Mutations in an antibody Fv designed against a bacterial methylated-DNA--[protein]-cysteine S-methyltransferase

The target was a bacterial methylated-DNA--[protein]-cysteine S-methyltransferase.

Target sequence: MTSFTEKVIDIIQNIPEGKVMTYGQIARLAGNHRAARQVARILHSMSKKYGLPWHRVINAKGQIAIADEGAYQEQVMNLQMEGVEVGVNGSVDLDKYQAGS

Starting Fv, numbered sequentially along each chain: VH: QVQLVQSGAEVKKPGASVKVSCETSGYTFTKFNISWVRQAPGHGLEWMGWISPYSGKPNYAQKLQGRVTMTTDTSTSTAYMELRSLRSDDTAVYYCARVSRELGAFDYWGQGTLVTVSS VL: DIQMTQSPSSVSASVGDRVTITCRASQGISDNLAWFQHKPGKAPKLLIYAASSLLSGVPSRFSGSGSGTDFTLTISSLQPEDFATYYCQQSLSASPTFGQGTRLEIK

This is the structural model for those sequences.
């Protein structure tokens, strides 16, 4: 497992309840601001193994990006249960809910 | 065509339980949450909770926490709502409804199930 | 919980009239507002989502407007089949809430 992947896992595991981060934000914090796609791949392949709170990760437009319709609805439900407002088209106000910087 | 068909009317005594079924067809059951809504006589619509058939995870209205259980059976594409410790003010028509991701709203509804609680 | 308050509680109108029903949220909900029609003995029917978007198959005499806290449903020319109770609903938070309803009655 690479040093970048270890950092990504650690960053995601520590996203506070009721907050979100973007794929690009996580990539930058893990040391490679160009690696947002690699963050998405890590989430896809390793969330189950490491128990990652994948529902707290959204895209730079502040939208839920997951394509599977069932997982999409699950992400909405999990965010709302943590007190995150989720609007039409999976929209989340990043000014209000984005953790860190 | 999307269809939600609910179980028939029930008459119950206070303290009993009721379990209402909602059999779905015309779409992939696990891709949409199911919401439960009731309407007591002379009152408006009251949201009771919803359940994800994808994971089986429910989210209940706080007023009903501890008295309600929502479940699904993916092999029959059916959602269930059980309300326990029934009181006379639980007399209502109970609806299931599909939650639309695209619309952020309840787009298809069951026909309703009248539950009467009387001593 | 986000409280939804409808106004008026009831309205009497004639076929052909223009009717306006309002809904106010206790906090900002952007455009996350739906309108439902409910007739006795039938299931509620979704009319409008996202404050102003008409569901496919709903007549164009129905329109919705508003954003933030104040929303309006308008029926431009009442038809006999429009006499019903109308509800607004938000689903922005974990606990969706309905307005108390507006009963539209024949004059």
């Amino acid at each position: 497992m690479t040093s970048f992947t270890e950092k990504v896992i650690d960053i995601i595991q520590n996203i506070p309840e009721g907050k979100v981060m973007t794929y690009g934000q996580i990539a930058r914090l893990a040391g490679n601001h160009r690696a947002a796609r690699q963050v998405a791949r890590i989430l896809h392949s390793m969330s189950k193994k490491y128990g990652l709170p994948w529902h707290r990760v959204i895209n730079a437009k502040g939208q839920i990006a997951i394509a599977d319709e069932g997982a999409y609805q699950e992400q909405v439900m999990n965010l709302q249960m943590e007190g995150v407002e989720v609007g039409v088209n999976g929209s989340v106000d990043l000014d209000k809910y984005q953790a860190g910087s | 065509q999307v269809q939600l068909v609910q179980s028939g009317a029930e008459v119950k005594k206070p303290g009993a339980s009721v379990k209402v079924s909602c059999e779905t067809s015309g779409y992939t059951f696990t891709k949409f949450n199911i919401s439960w809504v009731r309407q007591a006589p002379g009152h408006g619509l009251e949201w009771m909770g919803w359940i994800s058939p994808y994971s089986g995870k429910p989210n209940y209205a706080q007023k009903l926490q501890g008295r309600v259980t929502m479940t699904t059976d993916t092999s029959t594409s059916t959602a269930y709502m059980e309300l326990r410790s029934l009181r006379s003010d639980d007399t209502a028509v109970y609806y299931c409804a599909r939650v639309s991701r695209e619309l952020g709203a309840f787009d298809y509804w069951g026909q309703g199930t009248l539950v009467t609680v009387s001593s | 919980d986000i409280q939804m308050t409808q106004s008026p509680s009831s309205v009497s109108a004639s076929v052909g009239d223009r009717v306006t029903i309002t809904c106010r949220a206790s906090q900002g909900i952007s455009d996350n507002l739906a309108w439902f029609q409910h007739k006795p003995g039938k299931a509620p029917k979704l009319l409008i989502y996202a404050a102003s978007s008409l569901l496919s198959g709903v007549p164009s005499r129905f329109s919705g407007s508003g954003s933030g806290t104040d929303f309006t449903l308008t029926i431009s020319s009442l038809q006999p089949e429009d006499f019903a109770t109308y509800y607004c609903q938000q689903s922005l938070s974990a606990s969706p809430t309905f307005g108390q309803g507006t009963r539209l009655e024949i004059k």

All structures and binding changes described here were computed predictions rather than measurements.

The first candidate, VL S91I in CDR-L3, gave a predicted gain over the starting design. Ile91 kept the serine's backbone hydrogen bond to target Gln80. Elsewhere, VH Arg101 formed hydrogen bonds to target Gln73 and Gln80 and packed against Val76, while VL Ala50 lost contact with target Val88. The larger, nonpolar side chain may therefore have acted indirectly, by repositioning neighbouring loops. This candidate became the baseline.

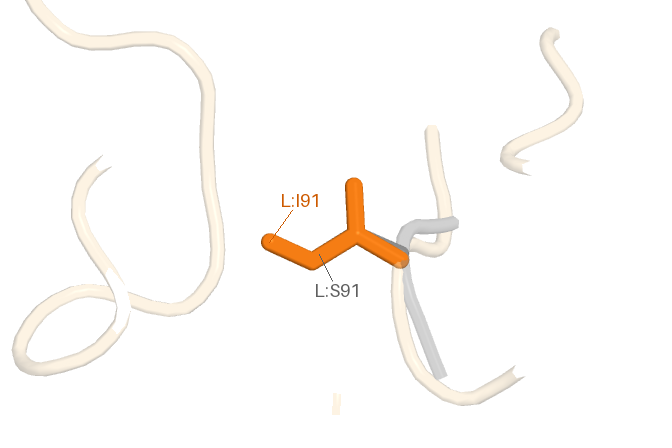
VL S91I, with the old side chain in gray and the new in orange; target residues, blue in the close-ups, are too distant to appear here. Dashes in these pictures mark polar contacts in a single prediction; some don't hold up in repeat predictions, and the text doesn't count them.

VH P58L+L103V led to a predicted loss. Before and after mutation, position 58 in CDR-H2 only grazed target Met77 and Met81, as position 103 in CDR-H3 did Val88. VH Trp50 and Lys57 gained packing against target Met77, but hydrogen bonds from VH Ser52 to target Glu74 and from VH Arg101 to Gln73 disappeared. Removing the rigid proline may have disturbed CDR-H2, although the two mutations were not separated.

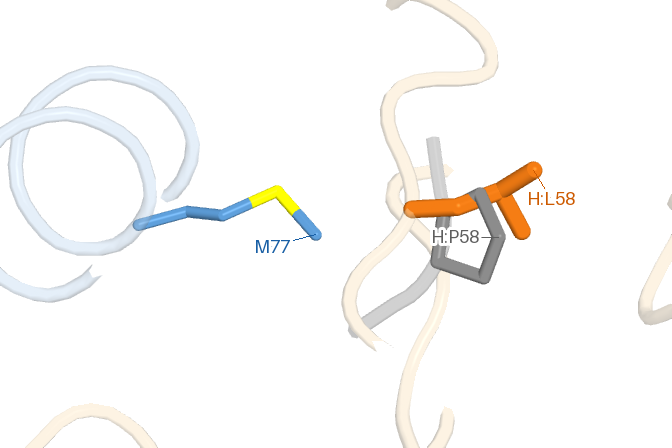
VH P58L beside target Met77.

A large predicted loss followed VH L103Q+VL S93R. VH Gln103 packed against target Val88, and VL Arg93 in CDR-L3 exchanged the serine's backbone hydrogen bond to target Gln80 for a salt bridge with Glu85. VH Lys57 lost target Met81, and VH Arg101 lost its links to Gln73 and Val76. An exposed salt bridge often contributes little, and this one apparently could not offset the other changes.

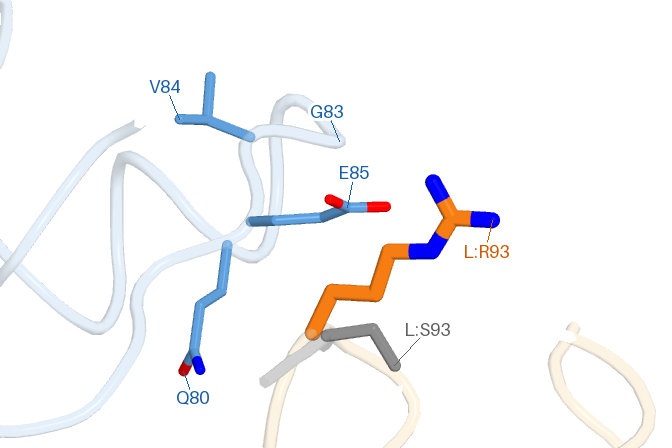
VL S93R with target Gln80, Gly83, Val84 and Glu85.

VH V99F in CDR-H3 also produced a large predicted loss. Val99 had made a backbone hydrogen bond to target Gln73, whereas Phe99 lay against Val88 and Asn89. VH Arg101 gave up target Gln73, Val76 and Gln80 and paired with Glu69. In these surroundings, the ring seemed to fit only by shifting the interface.

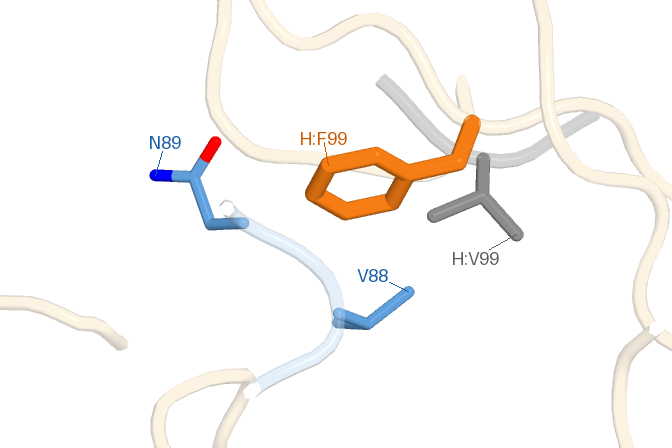
VH V99F near target Val88 and Asn89, with the old binder laid onto the new pose.

With VH R101N, predicted binding was essentially unchanged. The shorter asparagine retained the hydrogen bond to target Gln73 and packed against Gln73 and Val76, but lost the arginine's contacts with Tyr72, Gln80 and Asn89. The VH Val99 backbone bond was also lost. Neither the arginine's charge nor its reach appeared essential in this pose, but the baseline was retained.

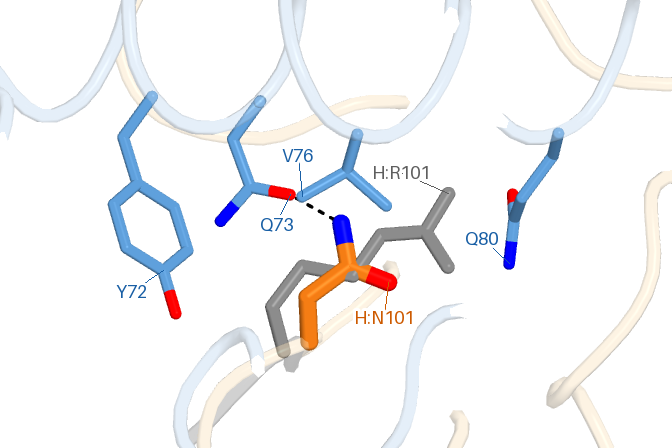
VH R101N among target Tyr72, Gln73, Val76 and Gln80.

VL N32Y in CDR-L1 caused a large predicted loss. Asn32 had rested on target Gly87 and hydrogen-bonded to the Val88 backbone. The Fv now adopted a different pose, with Tyr32 against target Lys61, Gln63 and Ser91. The ring was probably too large for the asparagine's close approach to the target loop.

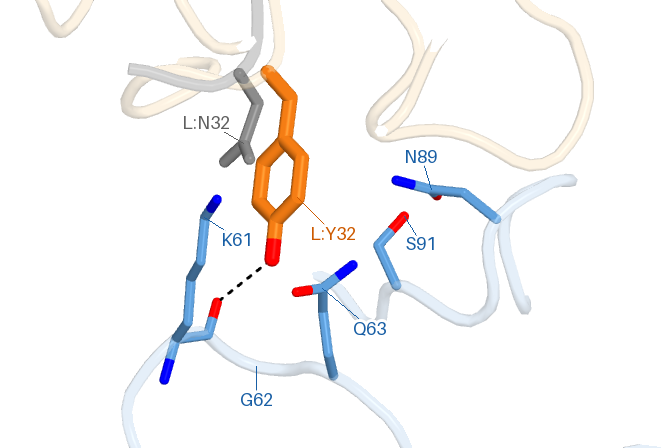
VL N32Y near target Lys61, Gln63 and Ser91, with the old binder laid onto the new pose.

Next, VL L92A in CDR-L3 resulted in a predicted loss. Alanine preserved the backbone hydrogen bonds to target Gln80 and Val86 but lacked the leucine's packing against Glu85 and Val86. With no other contact changes apparent, this suggested that the leucine's nonpolar bulk mattered in its own right.

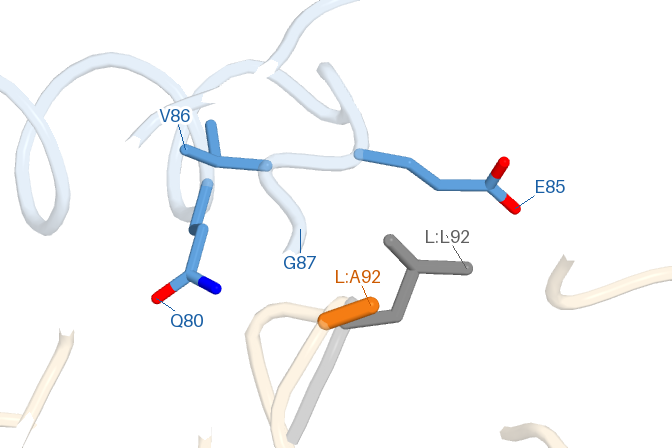
VL L92A with target Gln80, Glu85, Val86 and Gly87.

VL N32T came out as a predicted loss too. Thr32 touched target Val88 but neither bonded to its backbone nor packed on Gly87, and VH Arg101 lost its backbone bond to target Asn89. Together with the tyrosine result, this pointed to the asparagine's length and amide group as a good match for that loop.

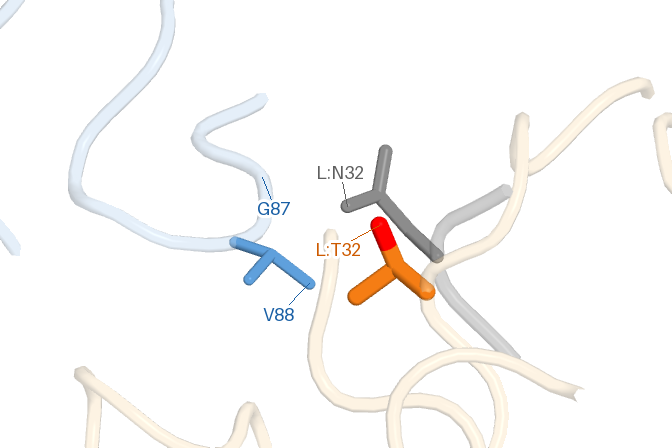
VL N32T beside target Gly87 and Val88.

VL S93T yielded a predicted gain. Threonine kept the serine's backbone hydrogen bond to target Gln80, and VL Ala50 recovered its contact with target Val88. The branched side chain may have steadied CDR-L3, though the contacts did not establish why it helped. The baseline now carried VL S91I+S93T.

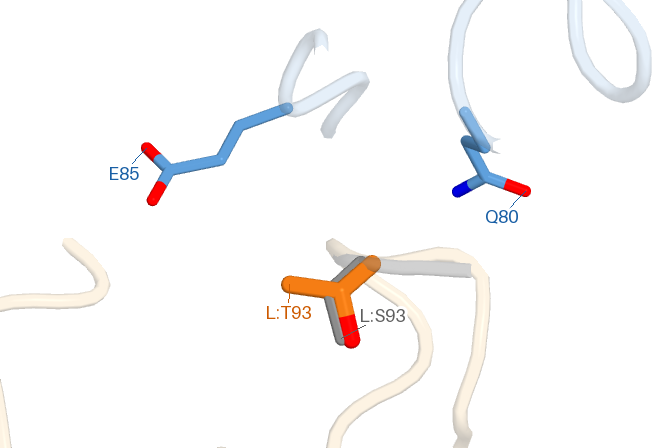
VL S93T with target Gln80 and Glu85.

For VH L103I+VL L92A, the predicted loss was large. No reliable pose emerged, so the new contacts could not be assessed. VH Leu103 had been marginal to target Val88, while VL Leu92 had packed on Glu85 and Val86. L92A alone had been unfavorable on the previous baseline, but the contribution of L103I remained unknown.

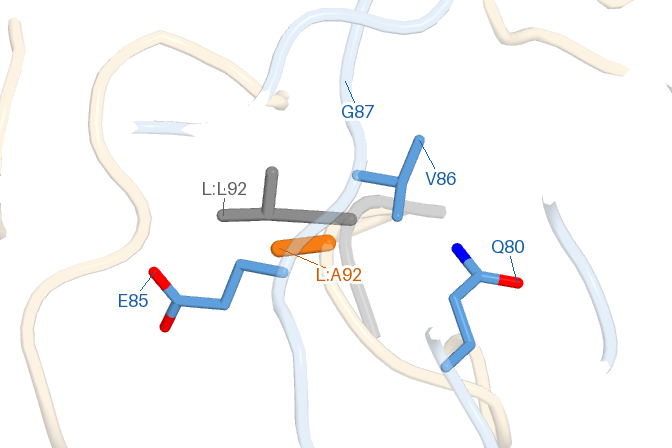
VL L92A with target Gln80, Glu85, Val86 and Gly87.

Retested on the current baseline, VH V99F gave a predicted loss. This time Phe99 kept the backbone bond to target Gln73 and packed against that residue. However, VH Arg101 lost its hydrogen bonds to target Gln80 and Asn89, and VL Ala50 lost Val88. The ring again seemed to be accommodated at its neighbours' expense.

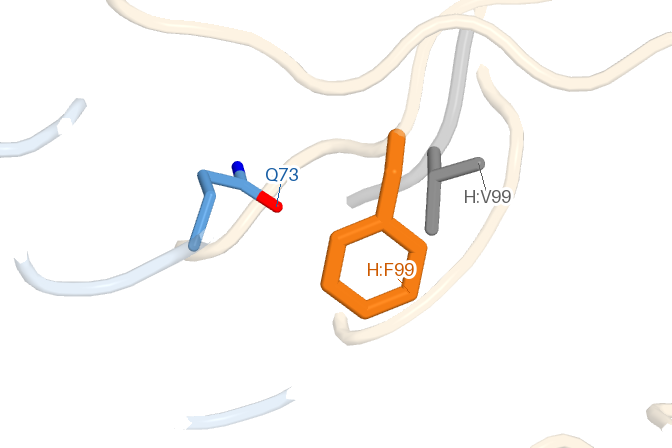
VH V99F beside target Gln73.

VH W50Q+V99F brought a predicted gain. In CDR-H2, Trp50 had only brushed target Met77 and Gln80, whereas Gln50 packed against Met77, as did VH Asn59. Phe99 kept the backbone bond to target Gln73, and VH Asn33 gained packing and a backbone hydrogen bond there. VH Arg101 left target Val76, Gln80 and Asn89 and sat against Glu69 and Tyr72, forming a salt bridge with Glu69.

Since V99F alone had been unfavorable on the same baseline, W50Q made the difference, perhaps because removing the tryptophan freed room for the phenylalanine. W50Q was not tested alone, so whether Phe99 added anything was unresolved. Both mutations entered the baseline.

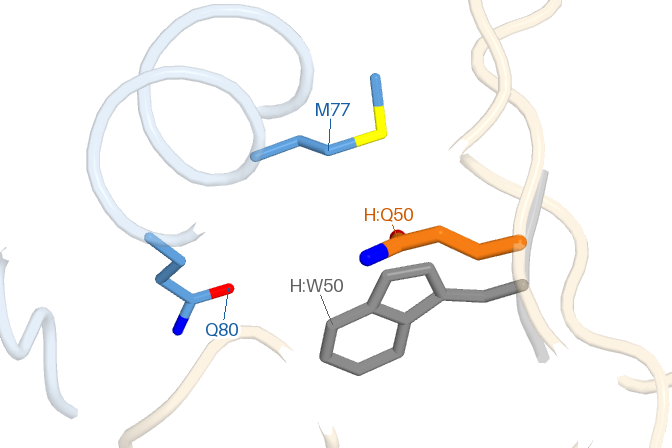
VH W50Q with target Met77 and Gln80.

A predicted loss accompanied VH R101Y+G104A in CDR-H3. Tyr101 packed against target Glu69, Tyr72 and Gln73 but replaced the Glu69 salt bridge with a hydrogen bond. Ala104 pressed on target Val88, which the glycine had scarcely reached, and VL Ile91 lost contact with target Gly87. Either the missing charge or the added methyl group could have been responsible.

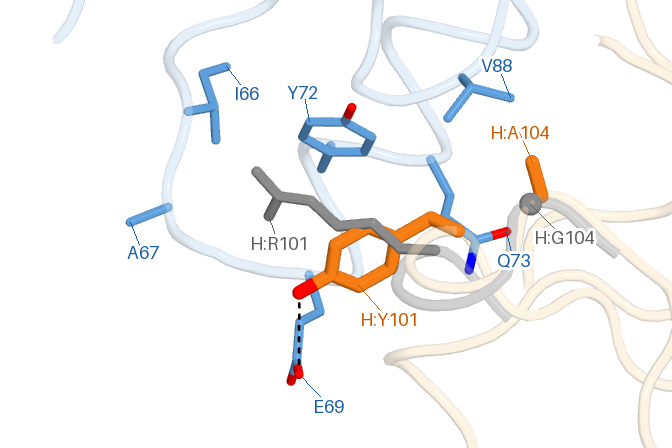
VH R101Y+G104A with target residues including Glu69, Tyr72, Gln73 and Val88.

VL Q27K in CDR-L1 made no appreciable difference to predicted binding. The glutamine's hydrogen bond to target Glu85 became a salt bridge, but the lysine also lay near target Lys96. Attraction and repulsion may have cancelled, and the baseline kept Gln27.

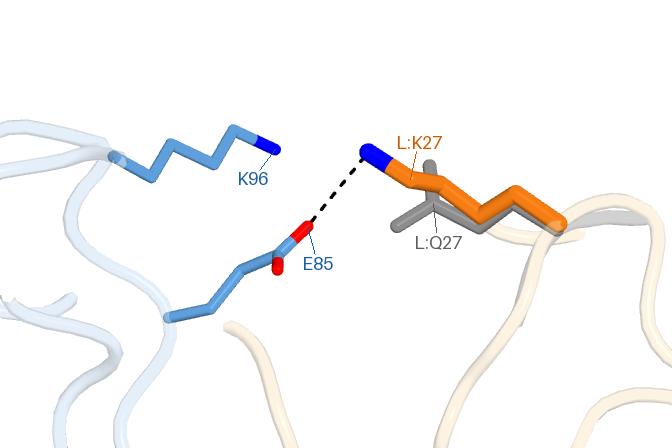
VL Q27K with target Glu85 and Lys96.

VH R101E+G104A incurred a large predicted loss. The pose was too uncertain to assign contacts. Glutamate in place of the arginine that had paired with target Glu69 would be expected to repel that residue. This could explain why the pair fared worse than R101Y+G104A, which shared the alanine.

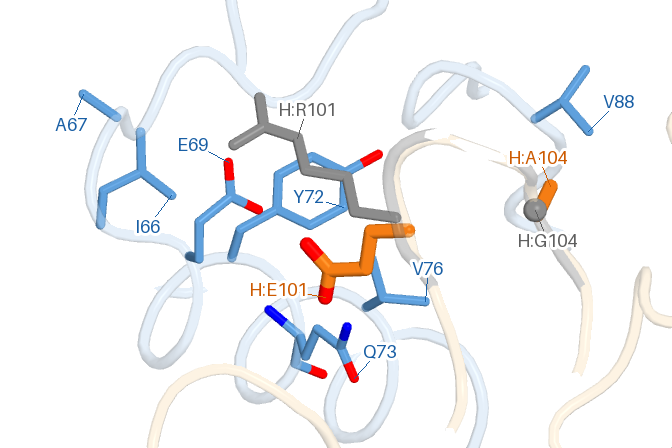
VH R101E+G104A near target Glu69, Tyr72, Gln73 and Val88, with the variant laid onto the earlier design's pose.

The best design combined VH W50Q+V99F with VL S91I+S93T. It showed a large predicted gain over the start and a confidently modelled interface.

Final Fv: VH: QVQLVQSGAEVKKPGASVKVSCETSGYTFTKFNISWVRQAPGHGLEWMGQISPYSGKPNYAQKLQGRVTMTTDTSTSTAYMELRSLRSDDTAVYYCARFSRELGAFDYWGQGTLVTVSS VL: DIQMTQSPSSVSASVGDRVTITCRASQGISDNLAWFQHKPGKAPKLLIYAASSLLSGVPSRFSGSGSGTDFTLTISSLQPEDFATYYCQQILTASPTFGQGTRLEIK

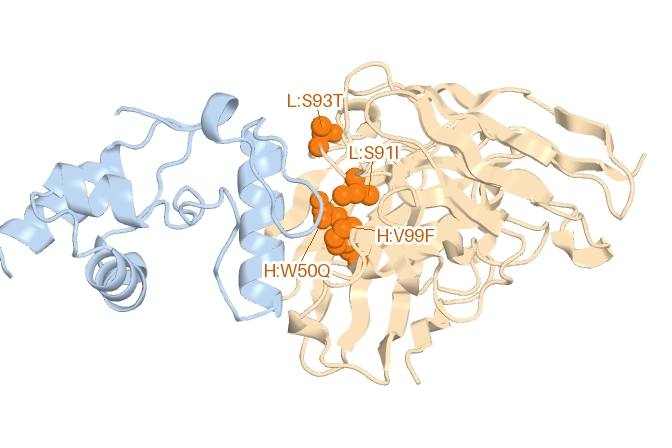
The final complex, with the target in pale blue, the Fv in pale orange and the mutated side chains as orange spheres.

Overall, the predictions favored a binder that covered the target's helical face from Glu69 to Met81 with VH, and Gln80 and the Val84–Val88 loop with VL. On the helix, VH Ser52 and Ser55 offered hydroxyls to target Glu74, Tyr54 covered Gly70 and Ala71, and Gln50, Lys57 and Asn59 packed on Met77, although most of these positions were never varied. VH Asn33 and Phe99 held target Gln73, and VH Arg101 suited Glu69, though asparagine was tolerated in an earlier pose. In VL, the predictions favored a compact amide at 32, leucine's nonpolar bulk at 92, and branched residues at 91 and 93, isoleucine and threonine respectively.

They argued against tyrosine or threonine at VL 32, alanine at VL 92, phenylalanine at VH 99 while Trp50 remained, and probably a negative charge at VH 101. New salt bridges to target Glu85 brought no predicted benefit in the candidates that formed them.